Engineer: The target is a GrpB domain, a predicted nucleotidyltransferase of the UPF0157 family, from Bacteroidota: MLILPYSPEWPSQFLLIGELLTTALGPAHLRIEHIGSTAVPGLAAKPIIDIDIVYAQDASLQAIIEALNSLGYFHNGDQGIPGREVFKRRKPSAGHPVLDQIQHHLYACPEGNPELRRHLLFRDYLRTNEEAREEYAQLKSSIATAAAQDRKQYAKLKEEGAREFVERVLAVAE

The starting minibinder is: MSKLIEALPLENLIEIVEILLPYLDDVEEAARKVFEEKGEYLRSRGFTIEDIEELVRRLVEFYRRQ

A model of the two together, with the target as the first chain:
Amino acid sequence: MLILPYSPEWPSQFLLIGELLTTALGPAHLRIEHIGSTAVPGLAAKPIIDIDIVYAQDASLQAIIEALNSLGYFHNGDQGIPGREVFKRRKPSAGHPVLDQIQHHLYACPEGNPELRRHLLFRDYLRTNEEAREEYAQLKSSIATAAAQDRKQYAKLKEEGAREFVERVLAVAE
Amino acid sequence: MSKLIEALPLENLIEIVEILLPYLDDVEEAARKVFEEKGEYLRSRGFTIEDIEELVRRLVEFYRRQ
């Protein structure tokens, strides 16, 4: 997945998804947070909208699971992070005009969850700290460059191996 | 749920939301700006300014609750 320059479409994409989630879940006892790098204006990022559904202690996780199932998600468990539930779009796609066309990660966390707190603190800090934002952007650019180099080198080594095999065959056939 | 969200291609929805984002503190002005930019298209799809105001109001309500 490529790192892209910040896109002004990312807030719009979040708002569209958030409205759909709020309609399905009801606004009571929960809120929907835009998190991750796409939630930080000016920050280059992979174009994936990261979303936390934050629910109050008296809200039902099972009710959230059922409402999200009706929108075409399935509950993929906490994936090793206690209290942070992961939801993914069901395959094959139902073709939802928004939810199946905007790439996004969806989580549900109870209020007070430590991982939720980390997500919000990270986002809020980068939104207001230009030096930290610039440092993080440089780190991500370096990682993306290294990943691109590894992918190209891998493809080249495979191609060279195929050539060596052909040459060995031809040498034997002589 | 807004009729516009269900009826329009994503590309058009994103454009509409981009237009209204600077005006989220004034629902009527946001709707006017959307109508100025996209009114011909929206009318051709059978939508009125009241439909636009409804969409804007719902998005503003969601936005303010974050």

Where do they meet?

Analyst: Mainly along the target helix carrying Phe14, Leu15, Leu16 and Glu19, plus a nearby strand and the loop at Gln101 and Ile102. Binder helices 2 and 4 supply most contacts. All structures and binding changes here are computed, not measured in a lab.

Engineer: Binder Leu10, in helix 2, rests against target Gln101 and Ile102. What does Leu10→Met do?

Analyst: It is expected to reduce affinity. No reliable pose emerges, but branched leucine may fit this loop better than a flexible chain.

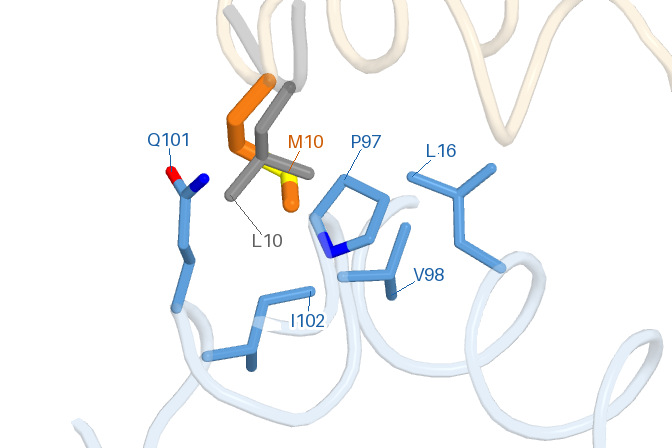
Leu10→Met near target Gln101 and Ile102, with the old side chain gray, the new one orange and target residues blue. Only one of the repeated predictions is pictured each time, with dashes for its possible hydrogen bonds; the text counts only contacts that most of the models share.

Engineer: And Ile5→Leu, in helix 1, where isoleucine touches target Leu20?

Analyst: It is predicted to be tolerated, with no gain, so the incumbent stays. Leucine keeps the contact, suggesting either hydrophobic shape serves.

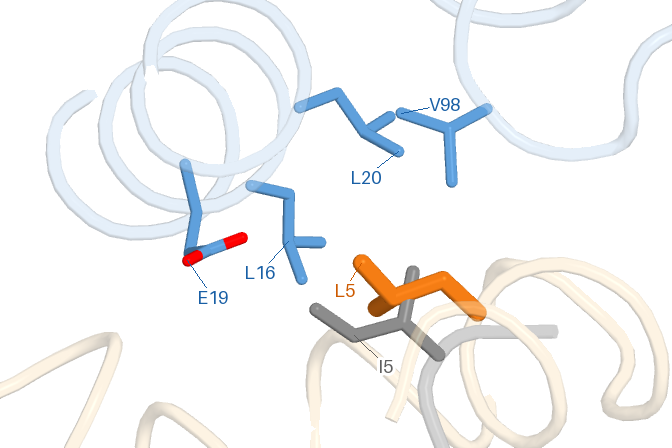
Ile5→Leu near target Leu16, Glu19 and Leu20.

Engineer: Arg58, in helix 4, forms a salt bridge with target Glu19 and a hydrogen bond to Thr23. What about Arg58→Ile?

Analyst: The modelled interface deteriorates. The pose is uncertain, but isoleucine can make neither polar interaction, which probably matters.

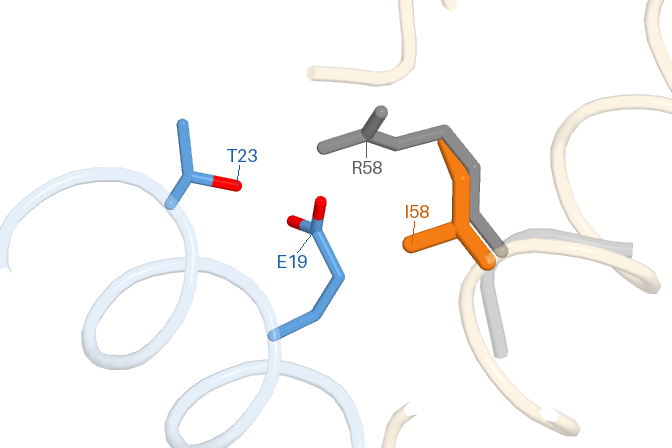
Arg58→Ile near target Glu19 and Thr23.

Engineer: Phe62, on the same helix, lies against target Phe14, Leu15, Gly18 and Ile32. How does Phe62→Lys fare?

Analyst: The calculation disfavors it and gives no dependable pose. Burying a charge in this nonpolar patch is likely costly.

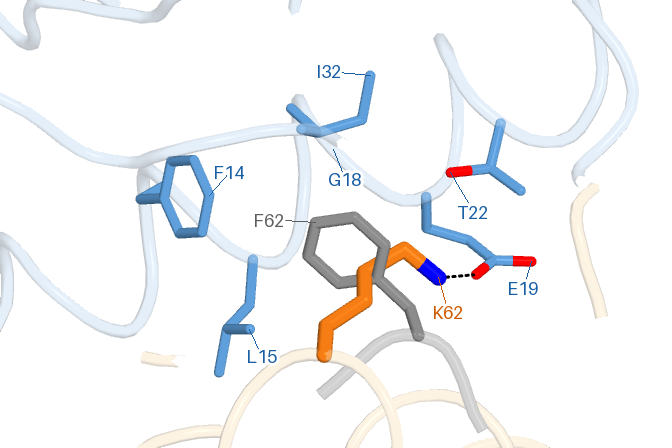
Phe62→Lys among target Phe14, Leu15, Gly18 and Ile32.

Engineer: What if Arg58→Lys replaces the partner of target Glu19 and Thr23?

Analyst: Predicted binding is about unchanged, and arginine stays. Lysine touches Glu19 without the salt bridge or the Thr23 bond. Its positive charge may suffice in this design.

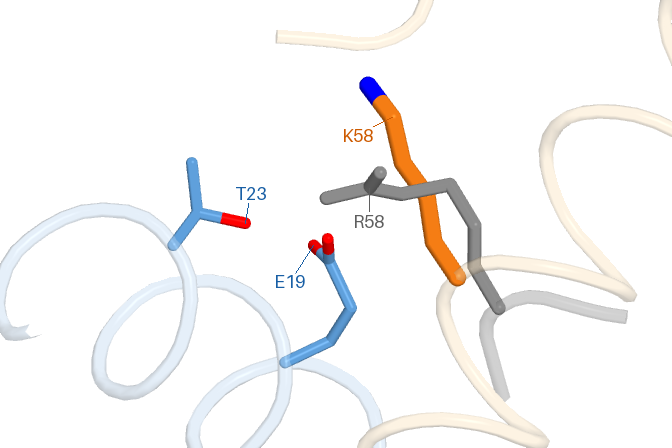
Arg58→Lys beside target Glu19 and Thr23.

Engineer: Leu21, in helix 2, contacts target Leu15. What comes of Leu21→Ile?

Analyst: It is expected to enhance affinity, and this variant becomes the incumbent. Isoleucine keeps Leu15 and adds target Pro11 and Ser12, so branching nearer the backbone seems to suit this surface.

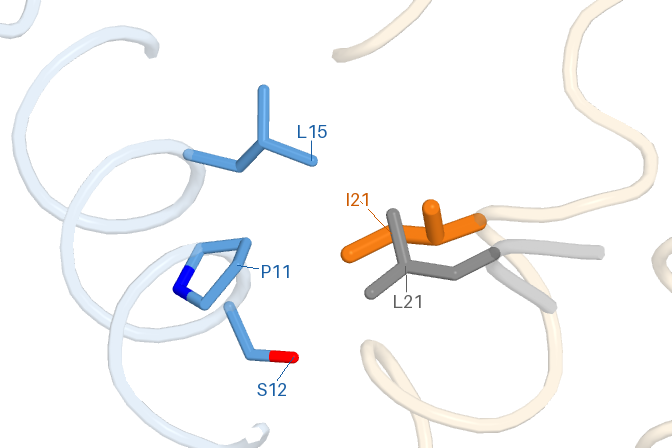
Leu21→Ile near target Pro11, Ser12 and Leu15.

Engineer: Glu18, also in helix 2, touches target Pro8 and the like-charged Glu9, with a backbone hydrogen bond to Ser12. And Glu18→Pro?

Analyst: It is predicted to be severely damaging, with no trustworthy pose. Proline lacks an amide hydrogen and may distort the helix, besides removing glutamate's contacts.

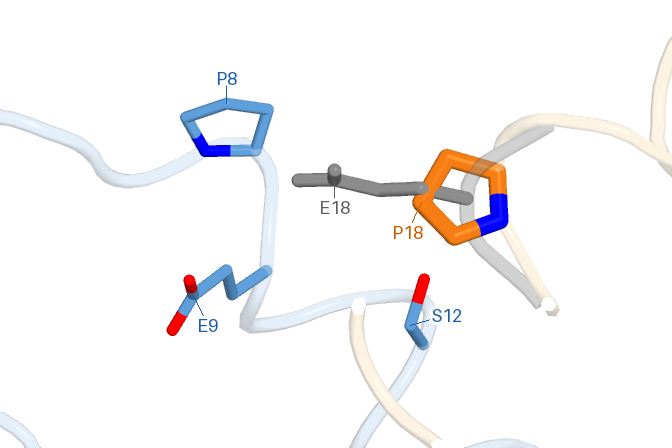
Glu18→Pro near target Pro8, Glu9 and Ser12.

Engineer: The terminal Gln66 hydrogen-bonds to the backbone of target Ile32. What about Gln66→Asp?

Analyst: It is predicted to impair binding greatly, and the placement is unreliable. Aspartate is shorter, cannot donate a side-chain hydrogen bond, and might be repelled by target Glu33.

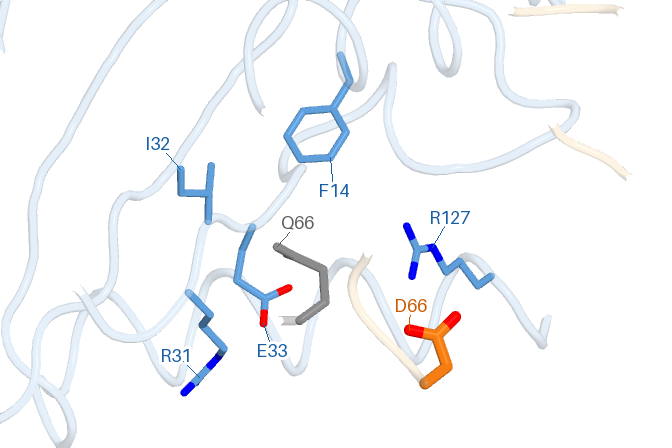
Gln66→Asp, laid onto the earlier design's pose, near target Arg31, Ile32 and Glu33.

Engineer: Take Ile14→Val with Phe62→Ile. Binder Ile14, in helix 2, touches target Glu9 and Gln13, while Phe62 now covers Phe14, Leu15, Gly18, Glu19 and Ile32.

Analyst: The modelled interface improves greatly, and both substitutions enter the incumbent. Val14 keeps only Glu9, and Ile62 loses only Ile32. Binder Ile5 gains target Glu19, Leu13 gains Leu16 and Gln66 gains Glu33, while Leu59 loses Glu19. Smaller side chains may let the helices settle better, but neither substitution can be credited alone.

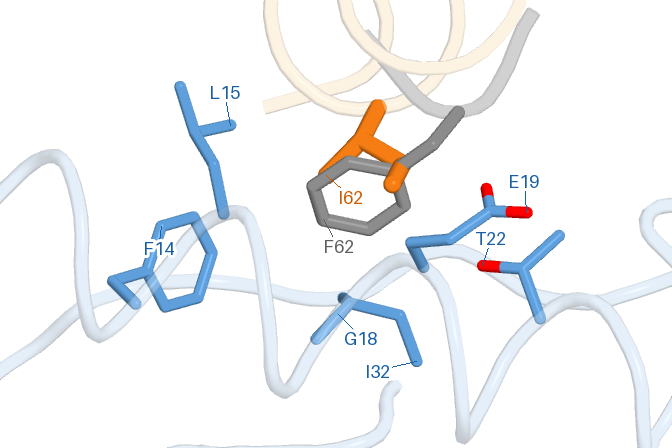
Phe62→Ile near target Phe14, Leu15, Gly18 and Glu19.

Engineer: Leu59, in helix 4, sits against target Leu15. What does Leu59→Ala do?

Analyst: It is expected to reduce affinity. Alanine scarcely reaches Leu15, so hydrophobic packing is probably lost.

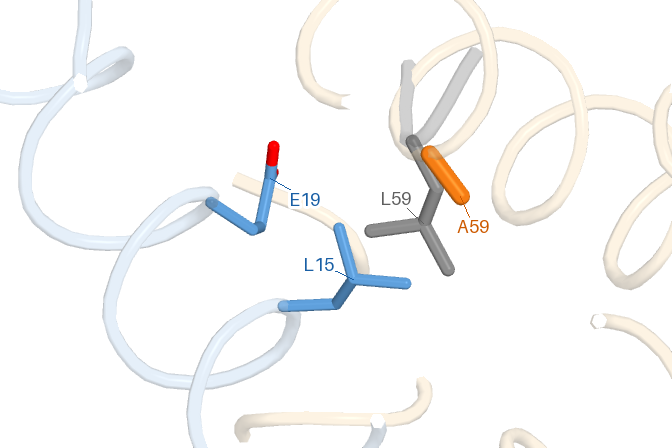
Leu59→Ala near target Leu15 and Glu19.

Engineer: And Leu59→His at that same Leu15 contact?

Analyst: The calculation strongly disfavors it. Histidine keeps Leu15 and even hydrogen-bonds to target Glu19. A polar ring may fit poorly here, at a cost the extra bond cannot repay.

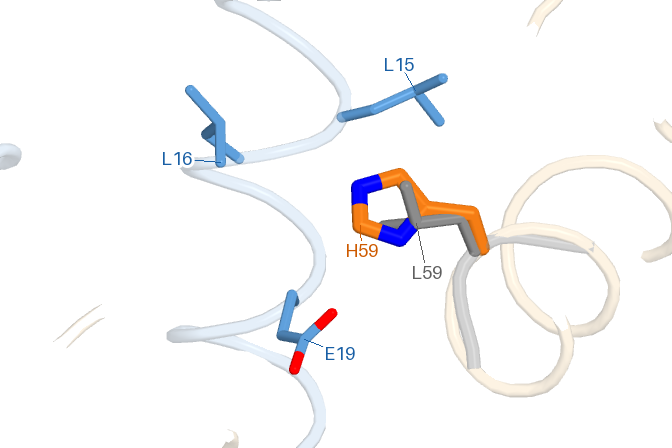
Leu59→His near target Leu15, Leu16 and Glu19.

Engineer: In helix 2, Leu13 touches target Leu16 and Val14 touches Glu9. What about Leu13→Phe with Val14→Ile?

Analyst: The modelled interface deteriorates sharply. Both contacts persist, and Ile14 regains target Gln13. Binder Glu18 trades target Pro8 for Glu9, Leu59 regains Glu19, and Met1 loses Leu20. Added bulk may disturb the fit, though the two effects cannot be separated.

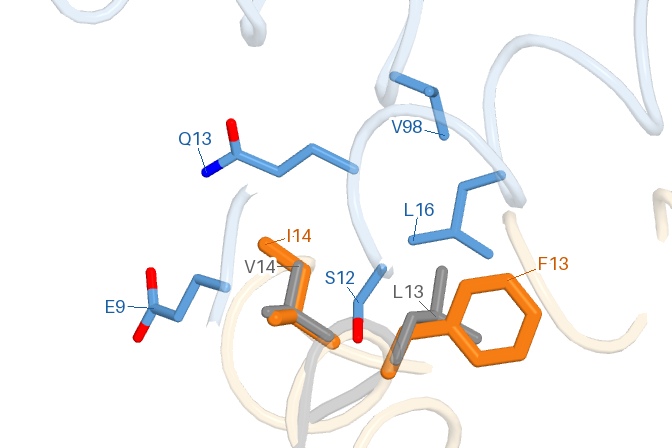
Leu13→Phe and Val14→Ile near target Glu9, Gln13 and Leu16.

Engineer: How does Glu18→Leu fare? The glutamate lies on target Pro8, near Glu9, with its backbone bond to Ser12.

Analyst: It is predicted to be highly damaging. The binder shifts, and Leu18 finds no stable contact. As with proline, removing the charge clash brings no benefit, so glutamate may help set the pose.

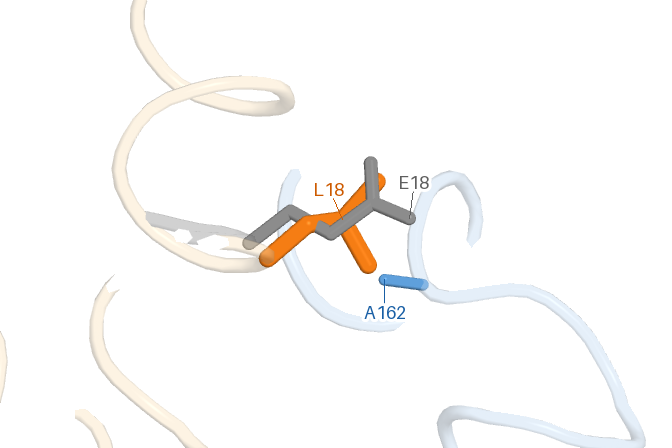
Glu18→Leu, with the old binder laid onto the new pose and target Ala162 drawn.

Engineer: What about Leu10→Arg, where leucine meets target Gln101 and Ile102?

Analyst: It is predicted to impair binding. Arginine touches both residues, so the contacts alone don't explain it. Like methionine, it may be too long and flexible.

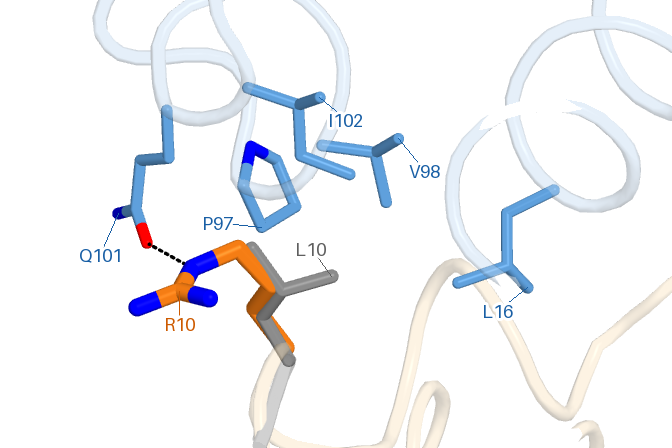
Leu10→Arg near target Val98, Gln101 and Ile102.

Engineer: Leu24, in a binder loop, has no consistent contact with the target. What does Leu24→Phe do?

Analyst: It is predicted to be advantageous and joins the incumbent. The ring reaches target Leu15, probably extending the hydrophobic cover. Binder Glu18 also gains packing and a hydrogen bond to the backbone of target Glu9, while Met1 loses Leu20 and Ile21 loses Ser12.

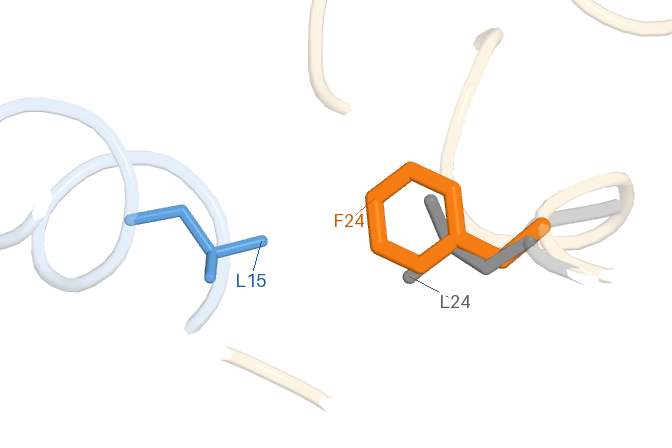
Leu24→Phe beside target Leu15.

Engineer: Arg65, in helix 4, touches target Arg31 and hydrogen-bonds to the Leu30 backbone. And Arg65→Ser?

Analyst: It is predicted to be tolerated, without benefit, so arginine stays. Serine only grazes target Arg31, Ile32 and Glu33, suggesting the original contacts contribute little.

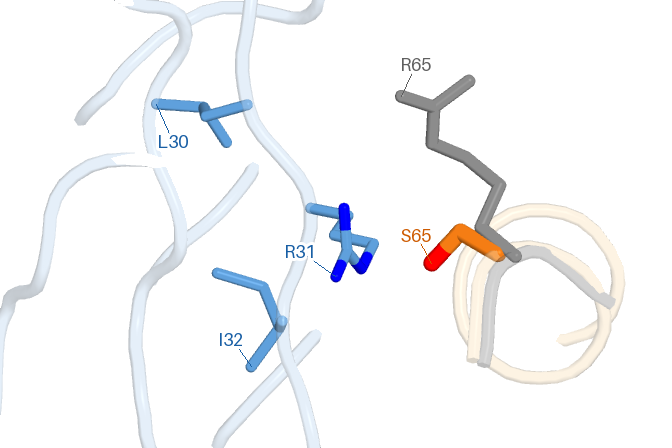
Arg65→Ser near target Leu30, Arg31 and Ile32.

Engineer: Arg58 still bonds to target Glu19 and Thr23. What does Arg58→Lys do in this incumbent?

Analyst: Here it is expected to reduce affinity greatly, and no reliable pose remains. The altered interface may depend more on arginine's reach and hydrogen bonding. A substitution that is neutral in one design need not be in another.

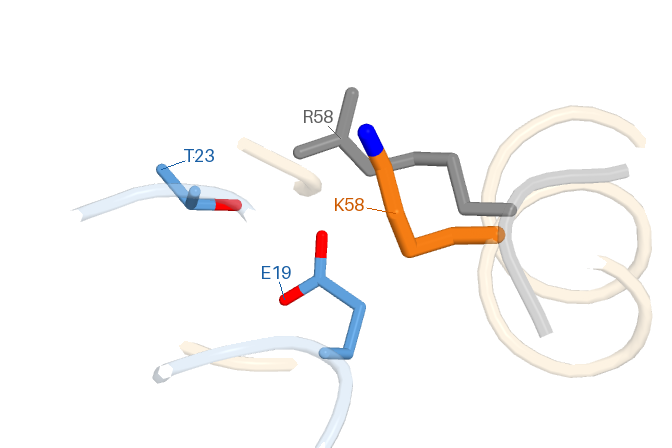
Arg58→Lys, laid onto the earlier design's pose, near target Glu19 and Thr23.

Engineer: Which design comes out best?

Analyst: The one carrying Ile14→Val, Leu21→Ile, Leu24→Phe and Phe62→Ile. It is strongly favored over the start by the calculation, and its interface is predicted with confidence: MSKLIEALPLENLVEIVEILIPYFDDVEEAARKVFEEKGEYLRSRGFTIEDIEELVRRLVEIYRRQ

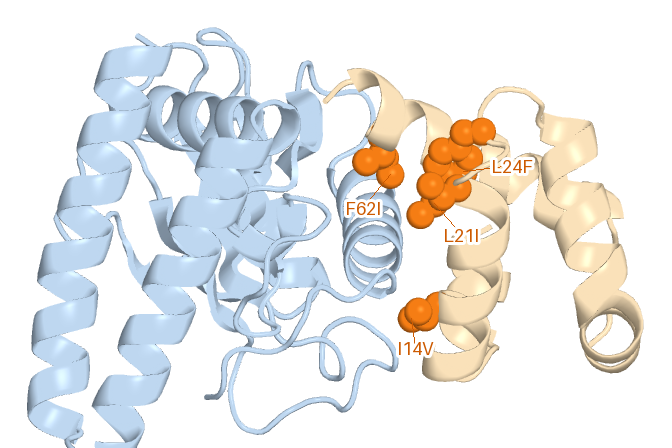
The final complex, target pale blue and binder pale orange, with side chains that differ from the start as orange spheres.

Engineer: What does this target want from a binder?

Analyst: The predictions favor hydrophobic cover around target Leu15, supplied by binder Val17, Ile21, Phe24, Leu59 and Ile62. They favor leucine at binder position 10 against the target loop, and the compact combination of Leu13, Val14 and Ile62. The preferred polar residues are binder Arg58 for target Glu19 and Thr23, Glu18 beside target Pro8, Glu9 and Ser12, and Gln66 at the target strand. Binder positions 5 and 65 show some latitude.

The predictions argue against a charge at binder position 10 or 62, a small or polar residue at 59, aspartate at 66, enlarging 13 and 14 together, and giving up Glu18 or Arg58.